# Changing an antibody Fv against a Nostoc tryptophan-rich protein

Target, the tryptophan-rich protein from Nostoc (residues unprefixed): MTKKQKFPYLLGSKWTAQKKVDGWRHFQVVNRKNQGKWVYAEMVAACDPKVRFWINAKLLQDNSQWQAGWQTLQQIDELQQS

Starting Fv (heavy chain H:, light chain L:, each numbered sequentially): VH: DVKLVESGGGLVKPGGSLKLSCAASGFTFSDAFMSWVRQTPEKRLEWVAIIYSDGSGTYYSDSVKGRFTISRDNAKNTLYLQMSSLKSEDTAMYYCTRHDYDDDENLYIAYWGQGTSVTVSS VL: DIQMTQSPASLSASVGETVTITCRASGNIYNSLAWYQQKQGKSPQLLVYNANTLADGVPSRFSGSGSGTQYSLKINSLQPEDFGSYYCQHNDLTSSTFGGGTKLEIK

Here is the predicted structure of the unmutated complex.
């Protein structure tokens, strides 16, 4: 038995990739879908709408890859050095 | 110099339609996210709609969703707002706006047009 | 959607005073906040973006600060030309939300 993923507030949420994805760091969730027990998020780069992809929303819980909010370069540097 | 010039405003009865235009110059229009923002007679600012630089995404405030359509023609450097089923609460000054982003990849409204006035009244 | 609560709605102050206008967001906006000035009969103009970065040509007596859900615009040594209305804004890809505005009147 596996527990369904639950992501209240996923739609519209803002995220910073800790390593650039196709040249960008800031992403926003613009769509979501359920497939079985999994929740998927459609990520769109804030500054380039051609950079978009679906991920399992569980990956957003991995703070080494994604941090909540649109963080500044200084904030990213501080987190990576700590 | 960045220039945004709105047109197409006027007086219209409830239930009517208008199409606003915004002529853009002084920058590469196809690189810019554009939006419409309105200012009510009470001086509140309300966003209306946002369109991506390539037109691939459009988003609307709940107050206009289903009644207004934002669009752009990148070949003509023009932003549009088709307004339908107009209500008295749509009475406002409508501004064409250009979003910029910085090295931190944050969006903000960098430029505002002069506005075009829409009055919805019996 | 994020809601922005701006205070005060109006403010009177004398030239040379320091004033502070605040905005509270209904959720964390991670410094994605801008401030605009609107003088009588004119369009709004950008003052501050990313919570604390001054736009080009804005006098250094203006400053933005804050984090999380609480943000402020401070005007040091108020000048006669600072009279007008001020608005905060949270902006992103899919929506944009303004505070209710602050009318600044010079005594």
């Amino acid at each position: 038995m596996t527990k369904k993923q639950k992501f209240p507030y996923l739609l519209g949420s803002k995220w910073t990739a800790q390593k650039k994805v196709d040249g960008w760091r800031h992403f926003q969730v613009v769509n979501r879908k359920n497939q079985g027990k999994w929740v998927y998020a459609e990520m769109v780069a804030a500054c380039d709408p051609k950079v978009r992809f679906w991920i399992n929303a569980k990956l957003l819980q991995d703070n080494s890859q994604w941090q909540a909010g649109w963080q500044t370069l200084q904030q990213i540097d501080e987190l990576q050095q700590s | 110099d960045v220039k945004l010039v709105e047109s197409g405003g006027g007086l219209v009865k409830p239930g009517g339609s208008l199409k606003l235009s915004c002529a853009a110059s002084g920058f590469t229009f196809s690189d810019a996210f554009m939006s419409w923002v309105r200012q009510t007679p009470e001086k509140r600012l309300e966003w209306v709609a946002i369109i991506y630089s390539d037109g691939s995404g459009t988003y609307y405030s709940d107050s206009v969703k289903g009644r207004f359509t934002i669009s752009r023609d990148n070949a003509k450097n023009t932003l549009y707002l088709q307004m339908s089923s107009l209500k008295s609460e749509d009475t406002a000054m409508y501004y064409c706006t250009r979003h910029d982003y910085d090295d931190d990849e944050n969006l903000y409204i960098a430029y505002w047009g002069q506005g075009t006035s829409v009055t919805v009244s019996s | 959607d994020i809601q922005m609560t701006q205070s005060p709605a109006s403010l009177s102050a004398s030239v040379g005073e320091t004033v502070t206008i605040t905005c509270r967001a209904s959720g964390n906006i991670y410094n994605s906040l801008a401030w605009y000035q609107q003088k009588q009969g004119k369009s709004p103009q950008l003052l501050v973006y990313n919570a604390n970065t001054l736009a080009d040509g804005v006098p250094s007596r203006f400053s933005g600060s804050g984090s999380g859900t609480q943000y402020s615009l401070k005007i040091n040594s108020l000048q006669p030309e600072d009279f007008g209305s001020y608005y905060c804004q949270h902006n992103d890809l899919t929506s944009s939300t303004f505070g209710g505005g602050t009318k600044l009147e010079i005594k």

All structures and outcomes here are computed from predicted models of the interface, not measured.

Trial 1. L:Ser32Arg replaces a CDR-L1 serine that only grazes target Lys14 and Trp70. The variant scores below the starting Fv, which remains the working design. The arginine packs on Trp70 but brings its positive charge near Lys14, so repulsion is a likely cause. A hydrogen bond from H:Asn106 to His26 and the contact of L:Tyr30 with Ala68 are also lost.

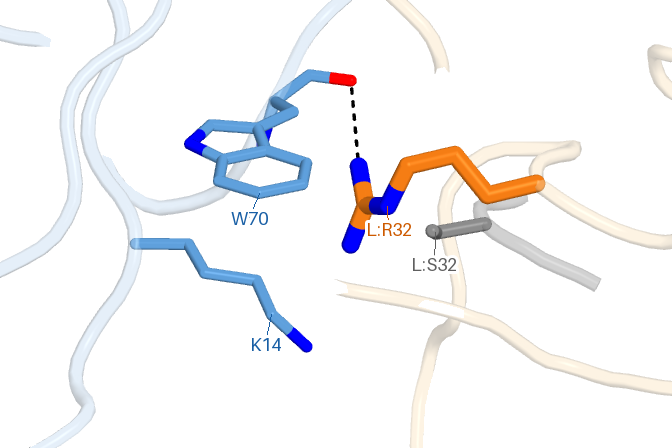
L:Ser32Arg beside Lys14 and Trp70, with the old side chain gray, the new one orange and target residues blue. The close-ups each come from a single predicted structure, whose polar contacts are dashed; the text goes by what most predictions agree on, which may be fewer bonds.

Trial 2. H:Asp54Tyr changes a CDR-H2 aspartate that rests against Pro49. Predicted binding is much weaker, and the aspartate stays. The variant cannot be placed reliably, so its contacts are unknown; the ring may be too bulky here.

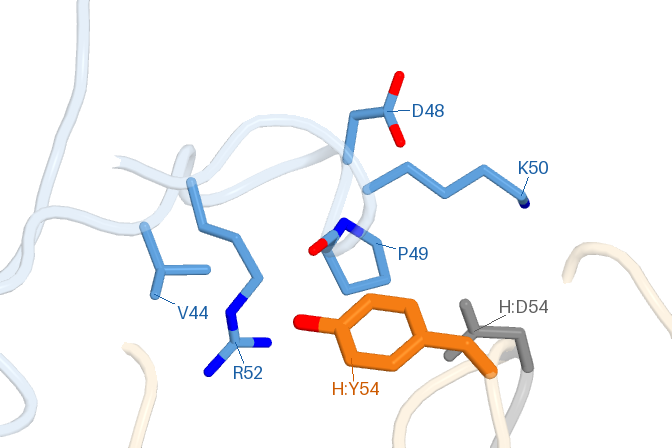
H:Asp54Tyr overlaid on the working design's pose, near Pro49, Lys50 and Arg52.

Trial 3. H:Tyr101Ala + L:Tyr30Lys + L:Leu93Ile alters three loops. H:Tyr101 in CDR-H3 lies against Trp24 and Cys47, and L:Tyr30 in CDR-L1 against Ala68 and Gly69. L:Leu93 in CDR-L3 touches Gln28, Val44 and Ala46, and its backbone hydrogen-bonds to Gln28. The set is strongly disfavored by the calculation and dropped. No dependable pose emerges. Removing two aromatic rings may cost packing, but no single change can be blamed.

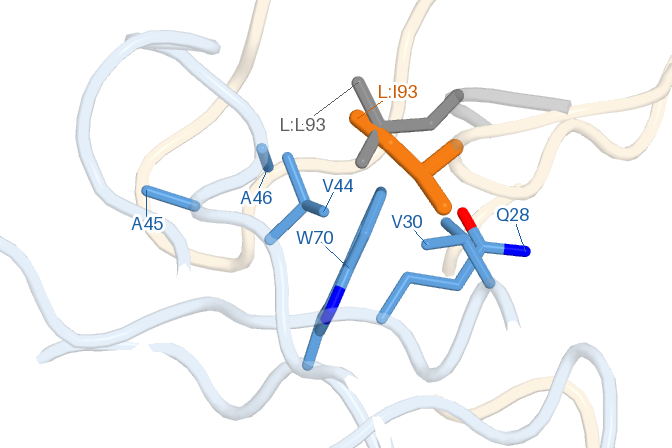
L:Leu93Ile overlaid on the working design's pose, near Gln28, Val44 and Ala46.

Trial 4. H:Tyr101Phe + H:Asp104Trp + H:Leu107Val falls entirely within CDR-H3. The tyrosine touches Trp24 and Cys47, and the leucine Trp70. The aspartate meets Thr72 and hydrogen-bonds to the Leu73 backbone, while its own backbone bonds to His26. The combination is predicted to destabilize the complex greatly and is discarded. Its geometry is uncertain, though tryptophan could hardly replace aspartate as a hydrogen-bond acceptor.

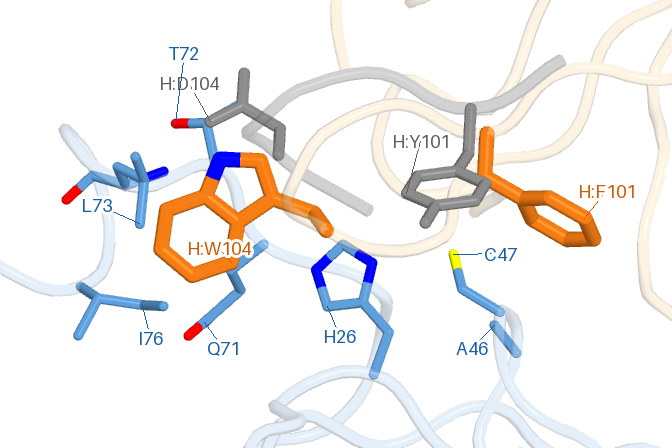
H:Asp104Trp and H:Tyr101Phe overlaid on the working design's pose, near His26, Cys47, Thr72 and Leu73.

Trial 5. H:Tyr52Asn + L:Tyr30Phe + L:Leu93Tyr changes a CDR-H2 tyrosine on Pro49, the ring over Ala68 and Gly69, and the leucine at Gln28, Val44 and Ala46. It scores far below the working design, which stands. Without a trustworthy model, lost packing on Pro49 and crowding near Val44 are only possibilities.

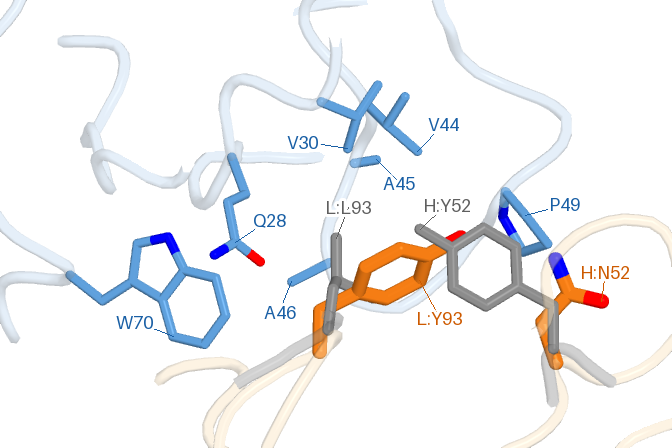
L:Leu93Tyr and H:Tyr52Asn with Gln28, Val44 and Pro49.

Trial 6. L:Ser32Gln + L:His90Tyr + L:Leu93Phe enlarges the serine near Lys14 and Trp70, a CDR-L3 histidine hydrogen-bonded to Lys14, and the leucine against Val44 and Ala46. Predicted binding is weaker, and none of the changes is kept. The new contacts are unresolved, but three larger side chains might overfill this part of the interface.

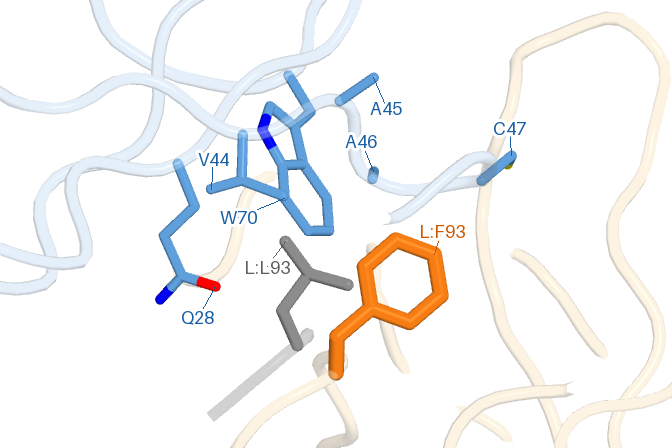
L:Leu93Phe with Gln28, Val44, Ala46 and Trp70.

Trial 7. L:Tyr30Leu puts a branched aliphatic group in place of the ring on Ala68 and Gly69. The change is predicted to weaken binding, so tyrosine remains. The pose is in doubt, though a flat ring plausibly lies better than leucine against the exposed backbone of a glycine.

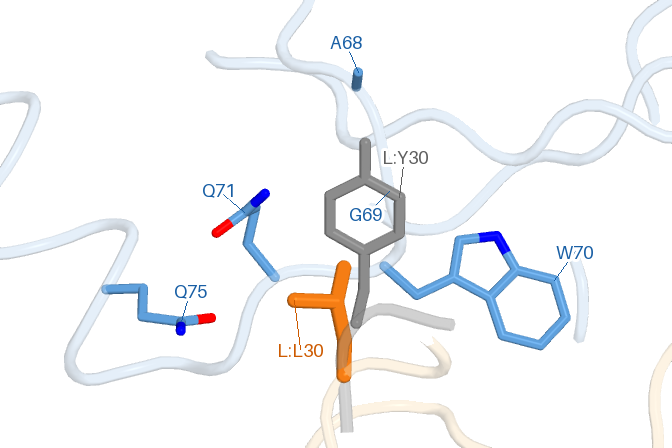
L:Tyr30Leu with Ala68, Gly69 and Trp70.

Trial 8. L:Leu93Asp swaps the leucine touching Gln28, Val44 and Ala46 for an acid of similar shape. It is heavily disfavored by the calculation and left behind. No reliable arrangement is found. A carboxylate would probably have to shed water beside Val44 and Ala46, whose nonpolar side chains offer little in return.

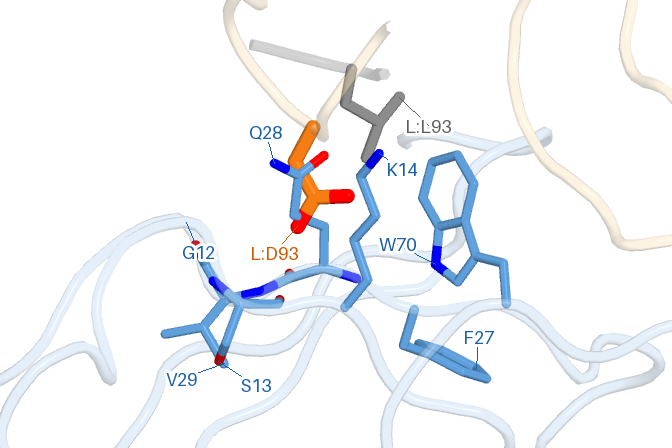
L:Leu93Asp overlaid on the working design's pose, with Lys14, Gln28 and Trp70.

Trial 9. H:Asp54Phe + H:Glu105Leu + L:Tyr30Arg changes the aspartate on Pro49, the tyrosine on Ala68 and Gly69, and a CDR-H3 glutamate. That glutamate packs against Trp24, Arg25, His26 and Cys47, hydrogen-bonds to the backbone of Arg25 and His26, and forms a salt bridge with Arg25. Predicted binding is far weaker, and the working design holds. The model gives no clear placement. Leucine cannot make the glutamate's polar side-chain contacts, which may be part of the cost.

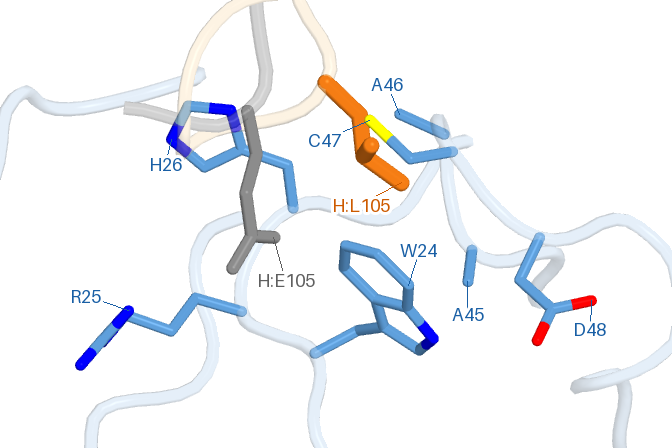
H:Glu105Leu overlaid on the working design's pose, near Trp24, Arg25, His26 and Cys47.

Trial 10. H:Tyr59Met + H:Glu105Asn + L:His90Tyr replaces a CDR-H2 tyrosine that brushes Val30, the glutamate at Arg25 and His26, and the histidine bonded to Lys14. The variant scores far below the working design and is set aside. Its contacts cannot be read with confidence. Asparagine is polar, but it is uncharged and perhaps too short to reach the glutamate's partners.

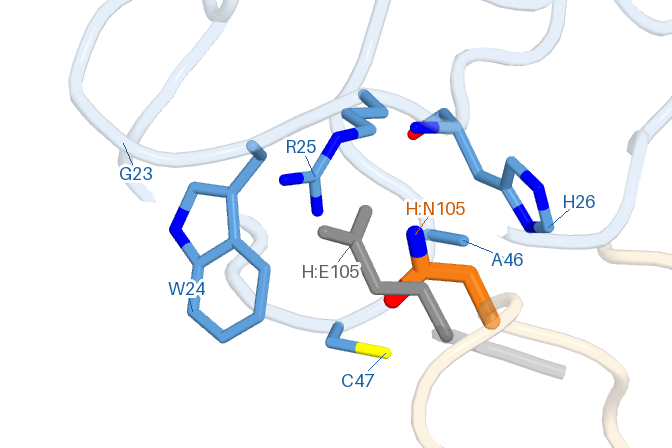
H:Glu105Asn overlaid on the working design's pose, near Trp24, Arg25 and His26.

Trial 11. H:Tyr52Trp enlarges the CDR-H2 ring that sits on Pro49. The change is predicted to strengthen binding and enters the working design. Tryptophan keeps the Pro49 contact and also reaches Val30 and Val44. Its broader ring system probably helps by covering more of this nonpolar patch.

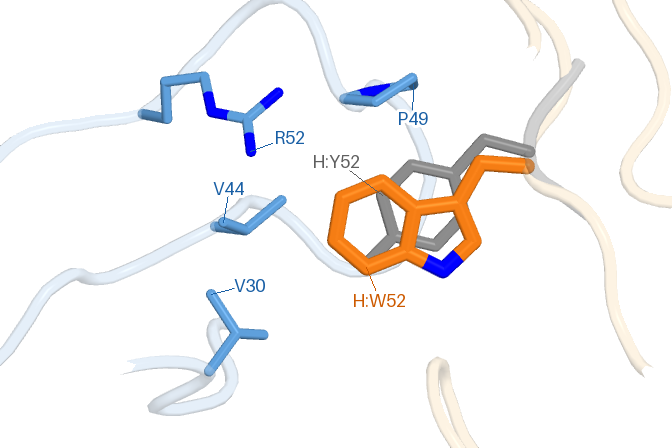
H:Tyr52Trp with Val30, Val44, Pro49 and Arg52.

Trial 12. H:Phe33Trp + H:Glu105Gly + H:Leu107Pro changes a CDR-H1 phenylalanine now touching Cys47 and Pro49, the glutamate bonded to Arg25 and His26, and the leucine on Trp70. The set is predicted to destabilize the complex severely and is not carried forward. No pose is well supported. Glycine removes the glutamate's side-chain contacts and may loosen the loop, although its effect is not isolated.

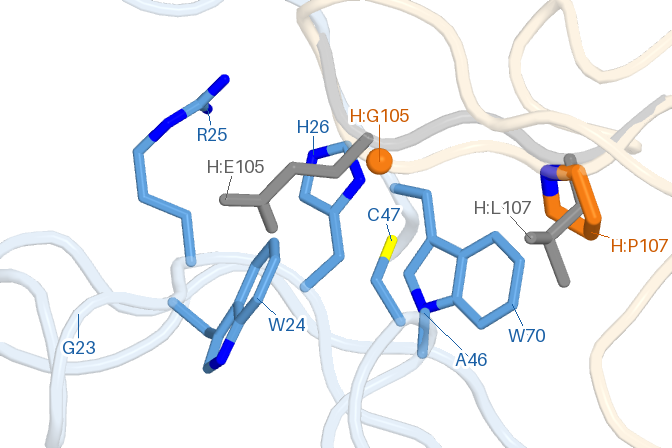
H:Glu105Gly and H:Leu107Pro overlaid on the working design's pose, near Arg25, His26 and Trp70.

Trial 13. L:Tyr30Phe removes the hydroxyl from the ring on Ala68 and Gly69. The variant scores about level with the working design and is not adopted. Phenylalanine lies against Gly69, Trp70 and Gln71, while H:Phe33 loses touch with Cys47. Together with the leucine in trial 7, this suggests that the ring matters more than its hydroxyl.

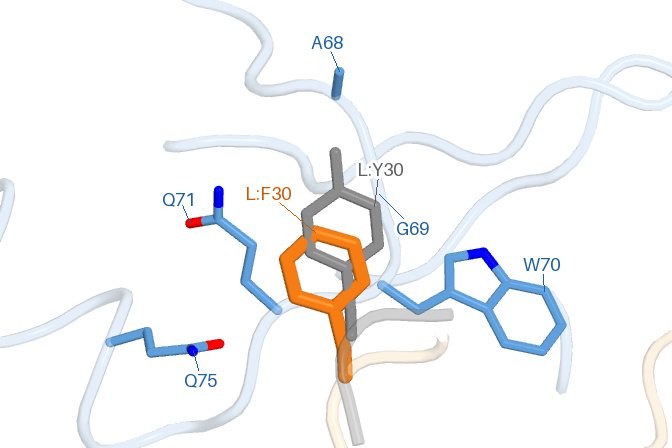
L:Tyr30Phe with Ala68, Gly69, Trp70 and Gln71.

Trial 14. H:Tyr59Leu + H:Asp104Ser + L:Asp92Tyr replaces the tyrosine skimming Val30 and two acids. H:Asp104 contacts His26, Thr72 and Leu73. L:Asp92 in CDR-L3 forms a salt bridge with Lys14, hydrogen-bonds to Gln28 and touches Trp70. Predicted binding is much weaker, so all three residues stay. The structure is too uncertain to show why, but losing the charge paired with Lys14 could contribute.

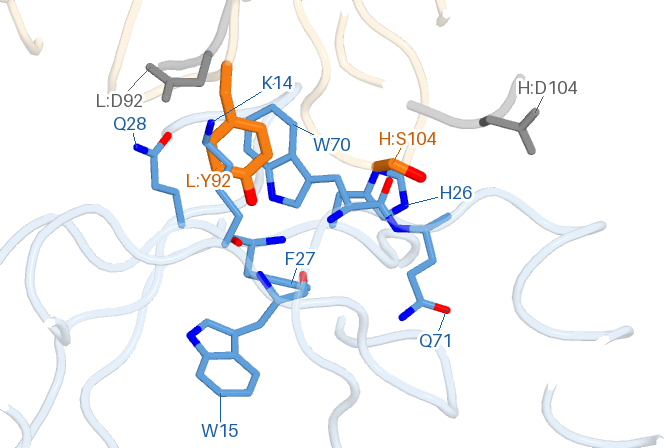
L:Asp92Tyr and H:Asp104Ser overlaid on the working design's pose, near Lys14, His26, Gln28 and Trp70.

Trial 15. L:Leu93Ile moves the branch point of the side chain against Gln28, Val44 and Ala46. The change is strongly disfavored by the calculation, and leucine is retained. There is no credible pose, so contacts cannot explain such a large effect from so modest a change.

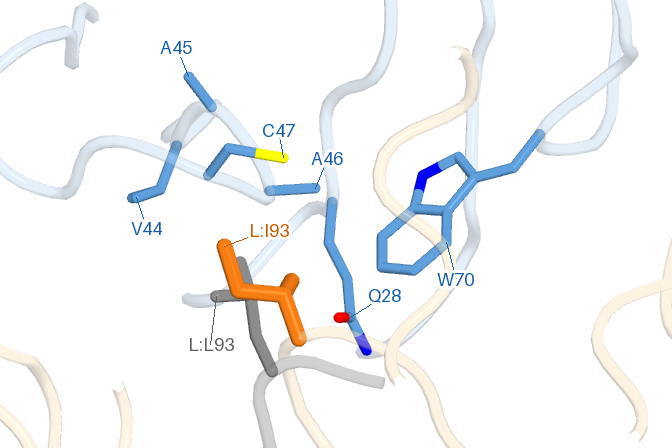
L:Leu93Ile overlaid on the working design's pose, near Gln28, Val44 and Ala46.

Trial 16. H:Tyr101Glu + H:Glu105Lys + L:Leu93Met changes the ring on Trp24 and Cys47, the glutamate at Arg25 and His26, and the leucine by Val44 and Ala46. It scores far below the working design and is dropped. The binding geometry is unsettled. Lysine near Arg25 would bring like charges together, one of several possible costs.

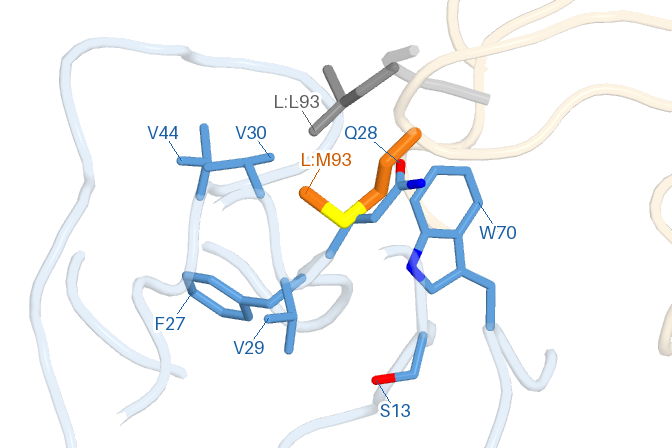
L:Leu93Met overlaid on the working design's pose, near Gln28, Val30 and Val44.

Trial 17. H:Asn106His + L:Tyr30Phe + L:Leu93Ile changes a CDR-H3 asparagine now in only faint contact with His26 and Trp70, the tyrosine on Ala68 and Gly69, and the leucine at Gln28, Val44 and Ala46. Predicted binding is much stronger, and all three changes join the working design. Histidine packs against Trp70 and hydrogen-bonds to its backbone, phenylalanine spans Ala68 through Gln71, and isoleucine keeps the leucine's contacts. H:Phe33 loses Cys47. A closer hold on Trp70 from both chains may explain the gain, but the histidine is not tested alone. Singly, L:Tyr30Phe is neutral and L:Leu93Ile strongly disfavored, so a change's result alone need not foretell how a combination fares.

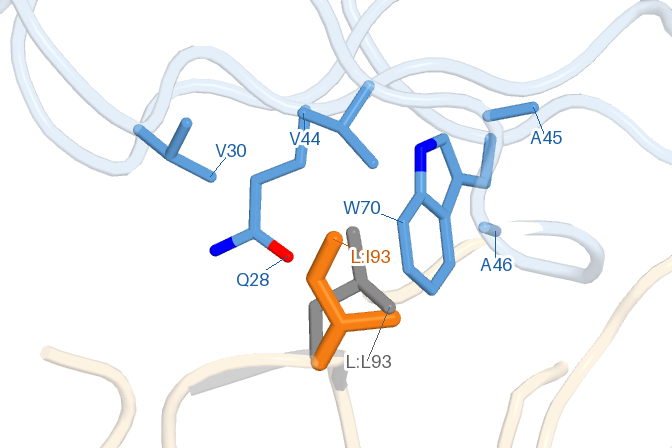
L:Leu93Ile with Gln28, Val44, Ala46 and Trp70.

Trial 18. H:Phe33Gln + H:Tyr101Phe + H:Leu107Pro replaces the phenylalanine on Pro49, the tyrosine on Trp24 and Cys47, and the leucine on Trp70. The set is predicted to stabilize the complex and is kept. Glutamine makes no lasting target contact, H:Phe101 rests on Ala46 and Cys47, and proline stays against Trp70. L:Thr94 gains packing on Gln28. Proline may stiffen CDR-H3 in a suitable shape, but the contributions cannot be separated. H:Tyr101Phe and H:Leu107Pro also occur in disfavored trials 4 and 12, with different partners and backgrounds.

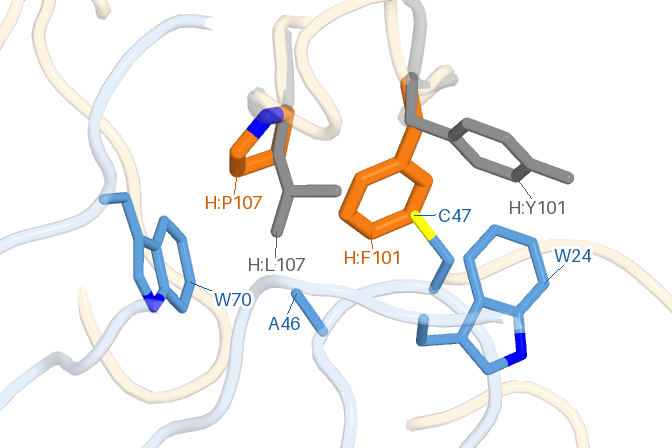
H:Tyr101Phe and H:Leu107Pro with Trp24, Ala46, Cys47 and Trp70.

The best design carries H:Phe33Gln + H:Tyr52Trp + H:Tyr101Phe + H:Asn106His + H:Leu107Pro + L:Tyr30Phe + L:Leu93Ile, and its predicted binding is much stronger than that of the starting Fv.

Final Fv: VH: DVKLVESGGGLVKPGGSLKLSCAASGFTFSDAQMSWVRQTPEKRLEWVAIIWSDGSGTYYSDSVKGRFTISRDNAKNTLYLQMSSLKSEDTAMYYCTRHDFDDDEHPYIAYWGQGTSVTVSS VL: DIQMTQSPASLSASVGETVTITCRASGNIFNSLAWYQQKQGKSPQLLVYNANTLADGVPSRFSGSGSGTQYSLKINSLQPEDFGSYYCQHNDITSSTFGGGTKLEIK

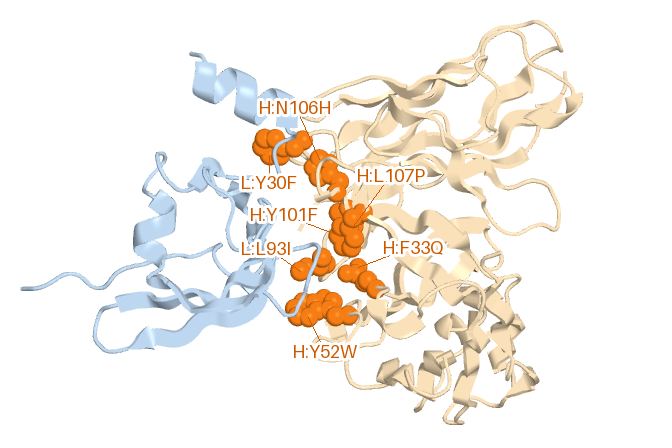
The whole final complex, with the target pale blue, the binder pale orange and side chains that differ from the start as orange spheres.

For this target, the predictions favor acidic anchors surrounded by nonpolar packing. The anchors are H:Glu105 at Arg25 and His26, H:Asp104 at the Leu73 backbone, and L:Asp92 at Lys14 and Gln28. Every variant replacing one is strongly disfavored, though each also carries other changes. In the final model, hydrogen bonds from L:Thr94 to Gln28 and from H:Ser56 to Arg52 add support.

Around these, the predictions favor a broad aromatic, H:Trp52, over Val30, Val44 and Pro49, the only gain traced to a single change. They also favor surrounding Trp70 with the flat ring of L:Phe30, the hydrogen-bonding ring of H:His106 and the nonpolar H:Pro107. H:Phe101 supplies a ring against Ala46 and Cys47. Val44 and Ala46 take a branched aliphatic residue, L:Leu93 or L:Ile93, with isoleucine favored only alongside its trial 17 partners. The calculations argue against arginine in place of L:Ser32 beside Lys14, an acid in place of L:Leu93, a bulky ring in place of H:Asp54, and removing the light-chain ring over Gly69.